Q: The target is the bacterial tyrosine-protein kinase ptk: MSSIEKAIERLAKTKSNKGNANESAKTADVTNRDRTIEKAKPVLEQTASVMPAAGGQQSAEPTIPVSREPVARSSAKKIHLDYESLSRVGYIVPHSGNKQLSEEYRIIKRPVIMNALGKGAAPIEHGNLISISSSLPSEGKTFTAMNLALSISTELDSTVLLIDGDVLRCSLSTLLGIEKEKGLIDLLEDKSCTVGDVILETQIPRLKVISAGKRSEKSTELLASKEMEEFLNEVVVRYQDRIIIFDSPPMLSTSESIVLNQHMGQVLVVVEAGGTPVEAIKDTLSRLDSDKAIGLVLNKSREVKGDNYYGTYY

The starting minibinder, 63 residues long, is: MKKKKIFYVFKLGEDIPNEEFEKLKEIFIESQIEGEDGKVKITIKKLSENGVEVIAEIEEVEE

Predicted starting complex, target first:
């Protein structure tokens, strides 16, 4: 059994053990006896357009693009990504041969990158801080976060910092075999821990990762803290072309997700095809501030995976 | 004042029914219009058969 398959088994066990994921159900008193649509009289104009490229007016500024030199941190620890094992379970690592999936993420990443670089349809505060979340556990958010990061890391002008923000389940850290590395919680809790102590380099030069770090009973408070704001400022302001992706906890079952998403400029909500109730999607969307760029990603179909597949690990 | 909301909807997998994808787009657009009192202009940019970017331009009600 490969290390990836073992990690997937651990993720499945961890989900069941940490699962009280559905007790946000104070279903109590639904007070909305009757939803009478009042009338915001919106005037809907649909313009179907296929735009070749965002940046409509390339301001042909011949600027030397090296706005920041990549910092070669001689003290940064390097981890090894097992491409063969990752490719086998659907991750789009270099030379994976997952062409259809790679093309799908190539399409998804484009508006995300444009919003992160301030080249989208409107300015988005903190647009380079991106959260990948879901309504409920086990809807594919970690898979999506990792593949989006892998896809963005192939861009020539962008770097990616992928952070395990699901500090309760640590699914990304388990997938990568880094659950014992110092990570996000260690940085927030220990004043002597620096960003350089937690950033892990990979053999993909434009992709770096941070683990969830150690367990803490104060995780919600730490994610809401001034130390979290200082961390985000350090990694965002210092590295102009860095895109930061958080693998975030599910939104309907954790307070950590609410706090984490308040820092973000973009939130992608992963939705399980055929599985996620409409009301859960609506509730999730109602928790997000209107000034964010919000994406819905309809993911995985159990009918497609077949019975002979290891789908029980999703 | 004029406000823009940026949304996108993607489908990962050709085998997911297009019907479910269309329903998700409707739910999303409705959720973003609900509670807005001004004129709303929805622009949908097709990125592929499996993805759209939606821009909602909202003119706030005058006071």

Where does it sit?

A: Its first strand pairs with the backbone of target I294, L296 and L298. Binder Y8, F10 and L12 reach a hydrophobic patch around target I108 and P111, while the binder's helix covers target V278, I281 and L285. All structures and effects here are computed by a model that predicts and rates the interface, not measured. Each mutant is compared with the template, the best design so far.

Q: What do the binder mutations K4->R, I16->M and E34->V do?

A: K4 hydrogen-bonds to target A121, I16 rests on target A273 and L298 through K300, and E34 has no steady partner. Predicted binding is reduced. R4 and M16 keep those contacts and V34 grazes target L11, but the binder shifts and its L24 leaves target I281 and L296, possibly loosening the hydrophobic seam.

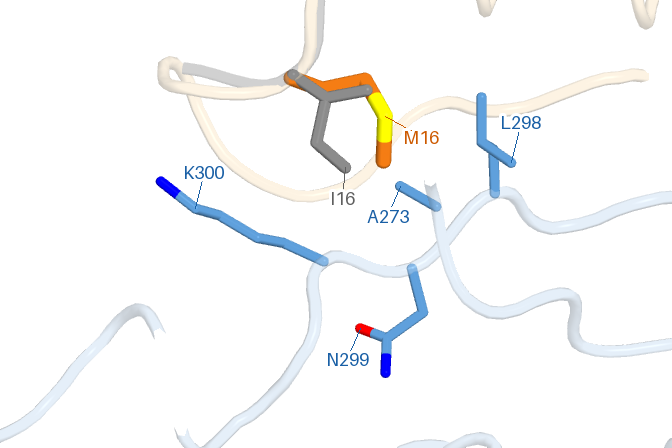
I16->M beside target A273, L298, N299 and K300, with the old side chain gray, the new one orange and the target blue. In every panel, a dashed line is a polar contact in that particular model; the text follows the consensus of the predictions, so the two can differ.

Q: And I6->W, L12->T and E14->K?

A: I6 pairs with target I294, L12 contacts target Y105, I108 and V297, and E14 meets target Q100. This mutant is predicted to weaken binding. T12 trades hydrophobic packing for hydrogen bonds to target E104 and K300, and K14 makes only glancing contact. W6 moves toward target N115 and loses its pairing, so its bulk may unsettle the strand.

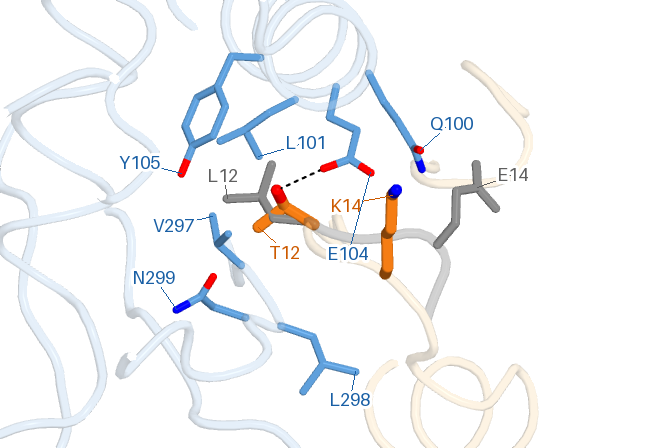
L12->T and E14->K near target Q100, E104, Y105 and V297.

Q: What about F10->W, E14->D and K45->V?

A: F10 lies against target I107, I108 and P111, E14 touches target Q100, and K45 is free. Predicted binding is sharply reduced. The binder cannot be placed reliably, leaving no contacts to interpret. Tryptophan may be too large here, but that is a guess.

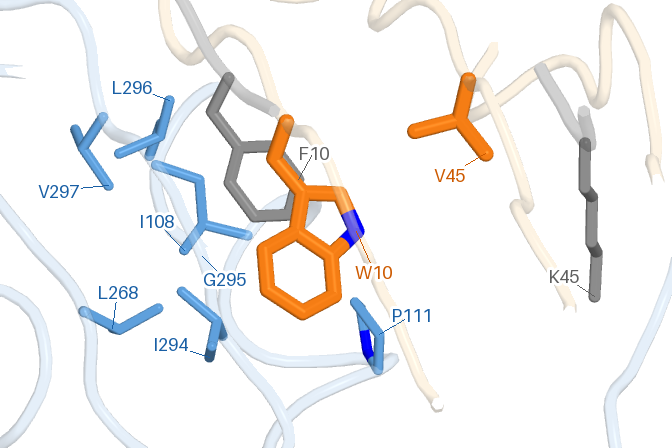
F10->W and K45->V laid onto the template's pose, with target I108, P111 and L296.

Q: How do D15->W, E20->Y and F21->Y fare?

A: D15 touches target V304, E20 hydrogen-bonds to the backbone of target G274, and F21 skims target L298. Together the mutations reduce predicted binding. W15 meets target K300 and both tyrosines lean on target L298, but the G274 bond disappears. Aromatic packing may be a poor exchange for it.

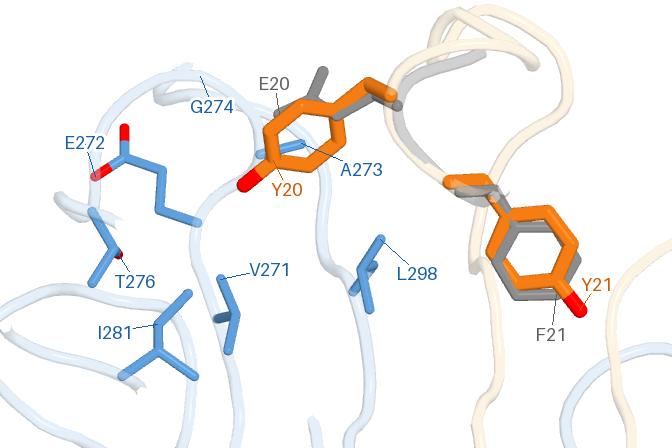
E20->Y and F21->Y beside target A273, G274 and L298.

Q: Suppose the mutations are F10->L, G13->A and I55->L?

A: F10 spans target I107, I108 and P111, the G13 backbone bonds to target E104, and I55 touches target A121. Binding is predicted to weaken. L10 stays paired but reaches only I108 of those three, A13 exchanges its bond for contact with target K300, and L55 loosens. Leucine probably covers the patch less fully than a ring.

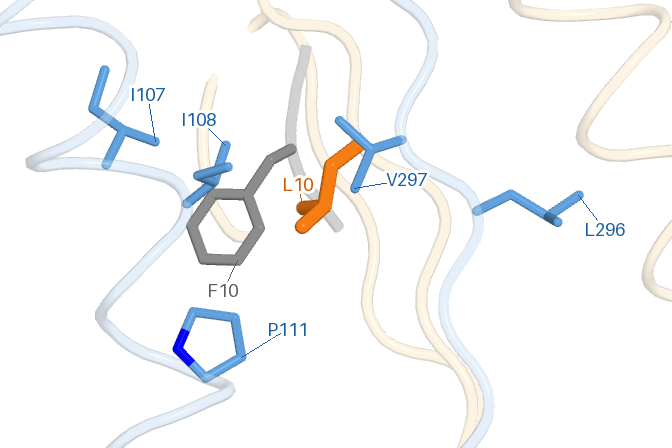
F10->L against target I107, I108 and P111.

Q: What happens with E14->I, E34->L and S48->T?

A: E14 and S48 touch target Q100 and I107 respectively, while E34 is unengaged. Predicted binding is reduced. Both contacts survive, the I14 backbone bonds to target E104, and L34 brushes target L11. The binder shifts, but its contacts do not explain the loss.

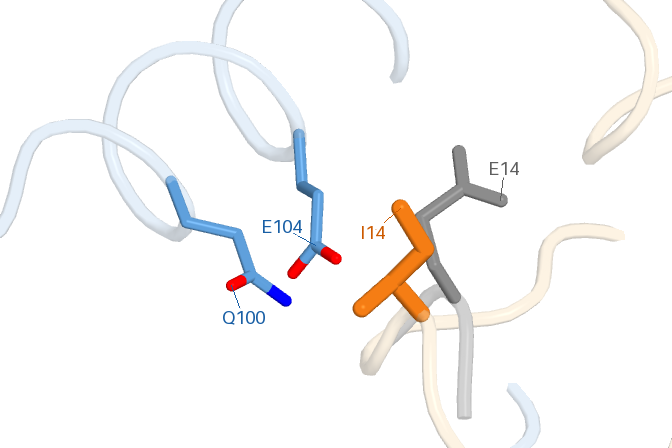
E14->I beside target Q100 and E104.

Q: And K5->I, Q32->F and D37->K?

A: K5 only grazes target S290, and the other two have no stable partners. Predicted binding is improved, and this mutant becomes the template. I5 settles on target S290, F32 covers target L285, S290 and I294, and K37 stays free. The binder repositions, with its Y8 losing a hydrogen bond to target Q266. Burying a ring against hydrophobic side chains plausibly helps, though no mutation is tested alone.

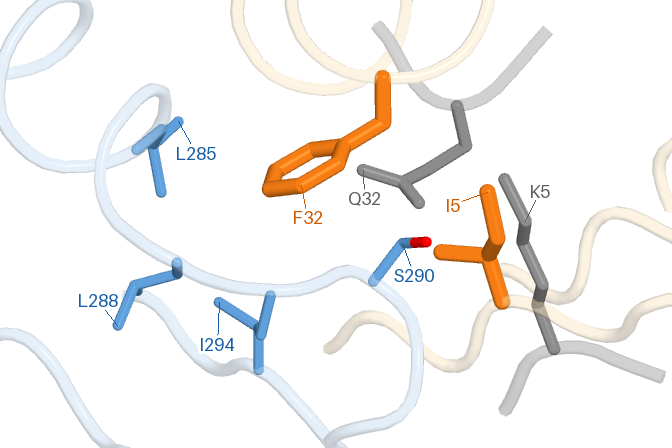
Q32->F and K5->I near target L285, L288, S290 and I294.

Q: From there, what do E30->D, F32->I and L47->N do?

A: E30 forms salt bridges with target R10 and K282, F32 occupies the patch around target L285, and L47 skims target I107 and P111. The set is predicted to weaken binding. D30 keeps only the R10 bridge, I32 loses the patch, and N47 grazes target S2. Aspartate may be too short to reach both positive charges.

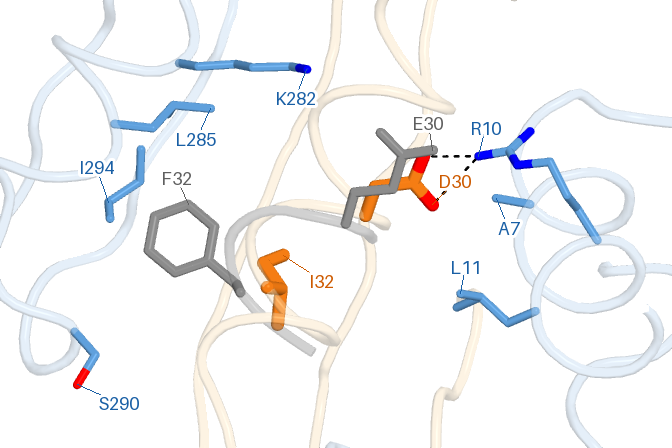
E30->D and F32->I with target R10, K282, L285 and I294.

Q: What about K3->Q, E14->L and F32->Y?

A: K3 hydrogen-bonds to target S290, E14 lightly touches target Q100 and E104, and F32 sits on target L285, S290 and I294. Predicted binding is greatly reduced. Q3 and L14 behave like their predecessors, but Y32 leaves the patch as the binder moves. Its added hydroxyl may be hard to accommodate there.

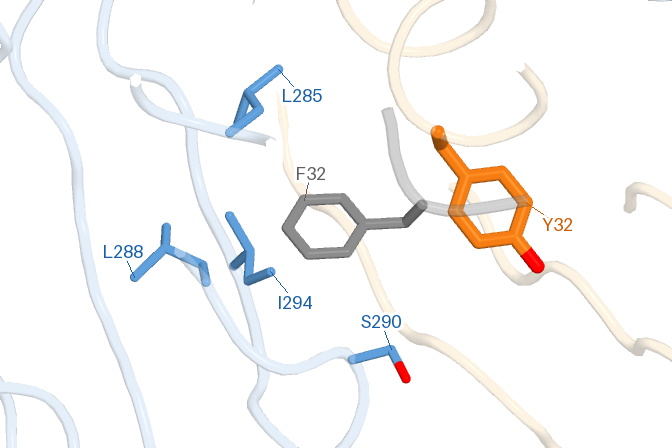
F32->Y near target L285, L288, S290 and I294.

Q: How about M1->G, S31->V and E49->D?

A: Only S31 has a steady contact, with target L285. This mutant is predicted to strengthen binding, so all three mutations join the template. V31 reaches target K282, L285 and S286, while G1 and D49 remain off the interface. Valine's branched, nonpolar side chain probably fills the space between the helices better, although the other mutations may contribute.

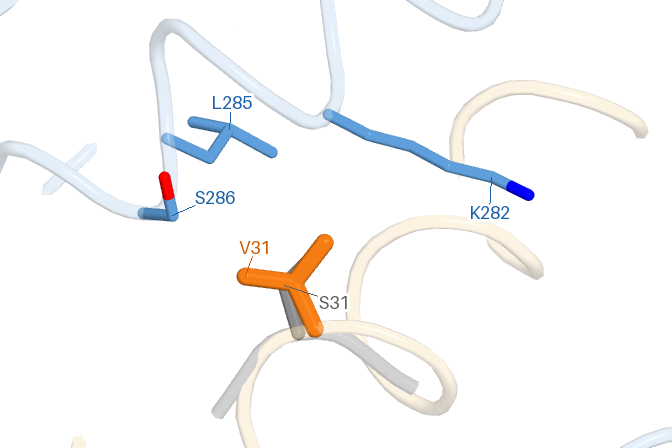
S31->V against target K282, L285 and S286.

Q: What follows from F7->L, E22->L and V61->P?

A: F7 lies on target L285, I294 and L296, E22 hydrogen-bonds to target S3, and V61 is free. Binding is predicted to weaken markedly. L7 scarcely reaches target I294, L22 only brushes target S2, and P61 stays free. Losing both aromatic packing and a polar anchor is a likely cause.

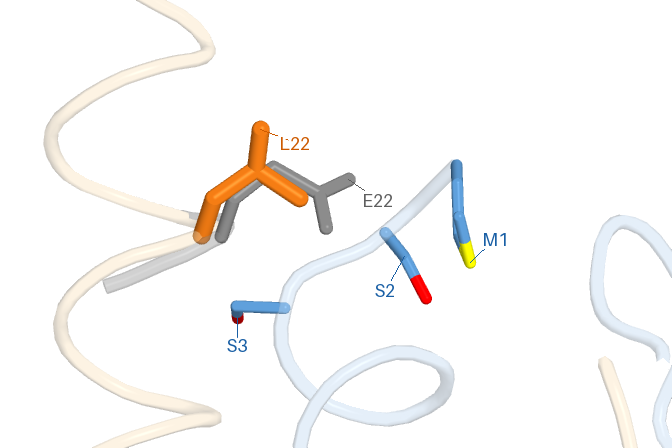
E22->L beside target M1, S2 and S3.

Q: And Y8->I, F10->L and K39->S?

A: Y8 touches target P111 and hydrogen-bonds to target N115, F10 covers target I107, I108, P111 and V297, and K39 skims target T27. Predicted binding is reduced. Strand pairing holds, but binder I8 cannot make the N115 bond, L10 loses I107 and P111, and S39 has no partner. Both mutants carrying L10 shed the same contacts, suggesting that the ring's reach matters.

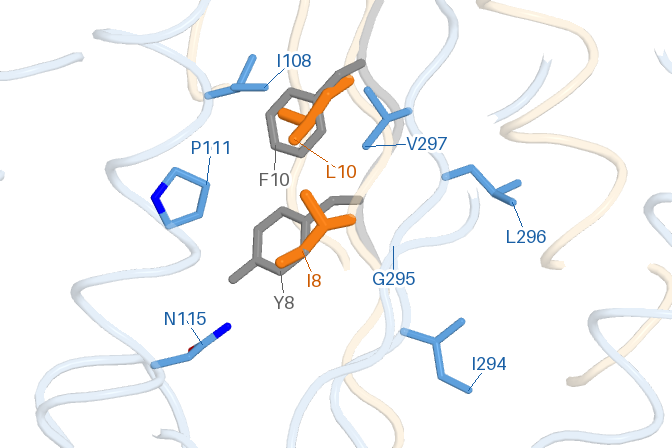
F10->L and Y8->I near target I108, P111, N115 and V297.

Q: What do L24->F, V31->A and I55->A give?

A: L24 rests on target L296 and L298, V31 on target K282, L285 and S286, and I55 on target A121. They give a large reduction in predicted binding. F24 adds target V271 and I281, but A31 loses S286 and A55 detaches. The larger ring may displace the helix while the alanines remove useful packing.

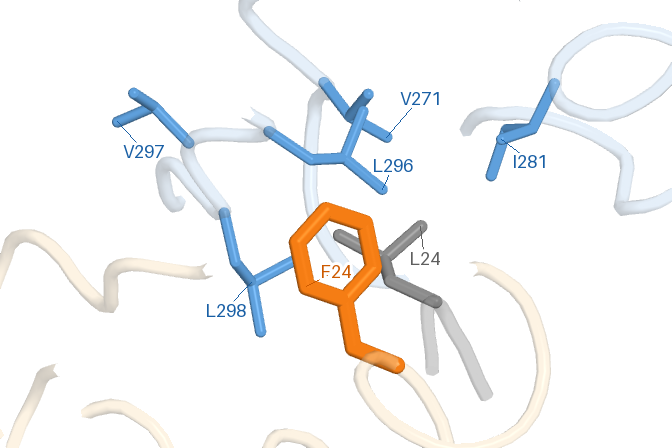
L24->F among target V271, I281, L296 and L298.

Q: What about E20->D, F28->Y and I55->V?

A: E20 contacts target A273 and L298 and bonds to target G274, F28 has no steady partner in this template, and I55 meets target A121. Predicted binding is strongly reduced. None of the new residues holds a contact. Shortening positions 20 and 55 may release two separate edges of the interface.

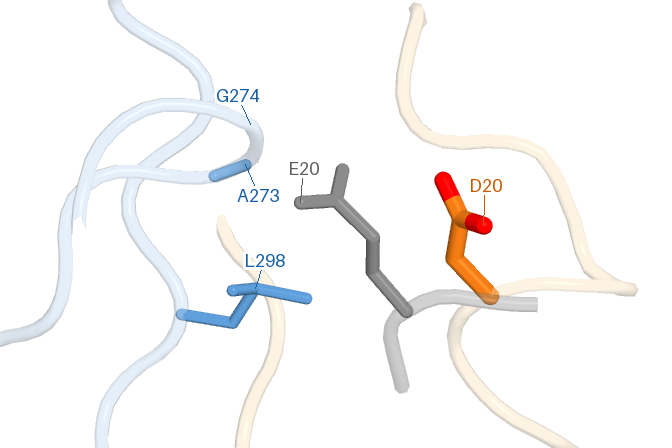
E20->D beside target A273, G274 and L298.

Q: How do I6->V, L12->S and F32->I fare?

A: I6 pairs with target I294, L12 lies against target E104, Y105, I108 and V297, and F32 covers the patch around target L285. Predicted binding is essentially unchanged, and the template stays. V6 touches only target A121 and I32 loses contact, while S12 hydrogen-bonds to target E104 and adds backbone pairing with target K300. Binder K3 and K4 also gain hydrogen bonds, so polar gains may offset lost packing. T12 makes similar bonds in a mutant predicted to bind less well, so those bonds guarantee nothing.

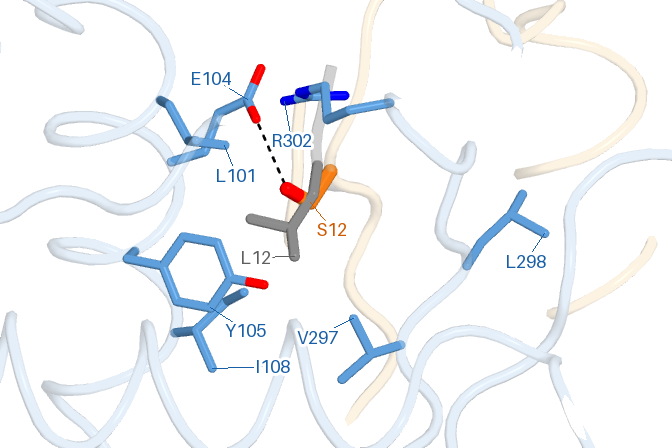
L12->S near target E104, Y105, I108 and V297.

Q: And F32->Y, E34->R and V40->S?

A: F32 sits on target L285, S290 and I294, E34 touches target L11, and V40 grazes target A28. This mutant is predicted to weaken binding substantially. Y32 keeps the patch this time and bonds to the backbone of target L285, but R34 and S40 lose contact, and binder E22 loses its bonds to target S3. Accommodating the hydroxyl may cost contacts elsewhere, or R34 may be repelled by target R10.

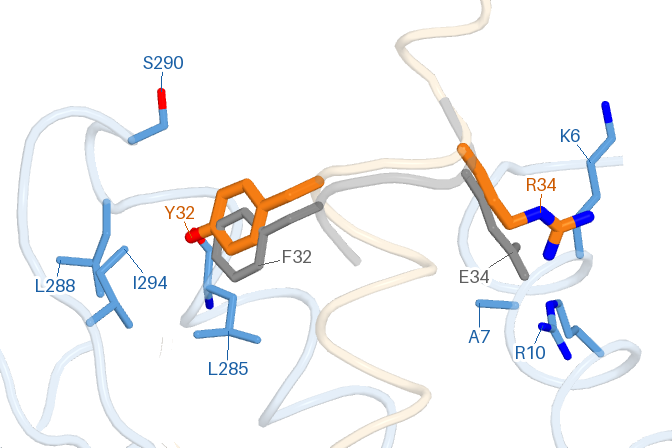
F32->Y and E34->R with target R10, L285, S290 and I294.

Q: Which design is best overall?

A: The template carrying K5->I, Q32->F, D37->K, M1->G, S31->V and E49->D. Its predicted binding is greatly improved over the start, and its interface is modelled with confidence.

Its sequence is: GKKKIIFYVFKLGEDIPNEEFEKLKEIFIEVFIEGEKGKVKITIKKLSDNGVEVIAEIEEVEE

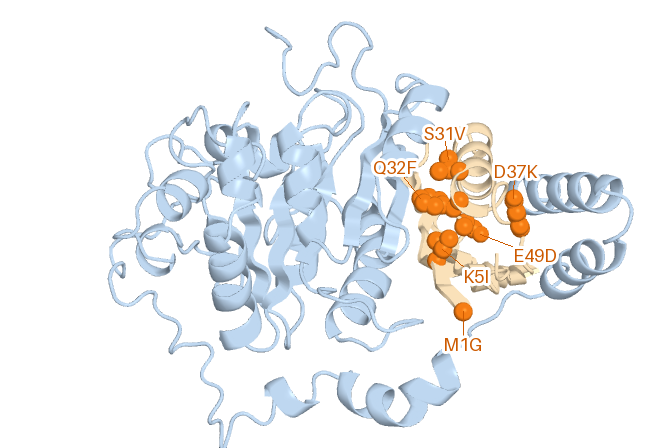
The final complex, with the target pale blue, the binder pale orange and side chains that differ from the start as orange spheres.

Q: What does this target want from a binder?

A: The predictions favor a strand paired with target I294, L296 and L298, with rings on both faces: binder F7 toward target L285, and binder Y8 and F10 toward target P111, with the tyrosine bonding to target N115. On the binder's helix, they favor leucine at 24, valine at 31 and phenylalanine at 32 for hydrophobic packing. Glutamates supply the polar anchors, with 20 reaching target G274, 22 reaching target S3, and 30 bridging target R10 and K282. Binder I55 holds the edge at target A121.

Because the mutations come in groups, each preference is an inference, and packing at binder 6, 12 and 32 can apparently be traded for hydrogen bonds. The predictions disfavor mutants with tryptophan at 6 or 10, aliphatic replacements for the strand's rings, shorter acids at 20 or 30, phenylalanine at 24, smaller side chains at 55, or tyrosine at 32.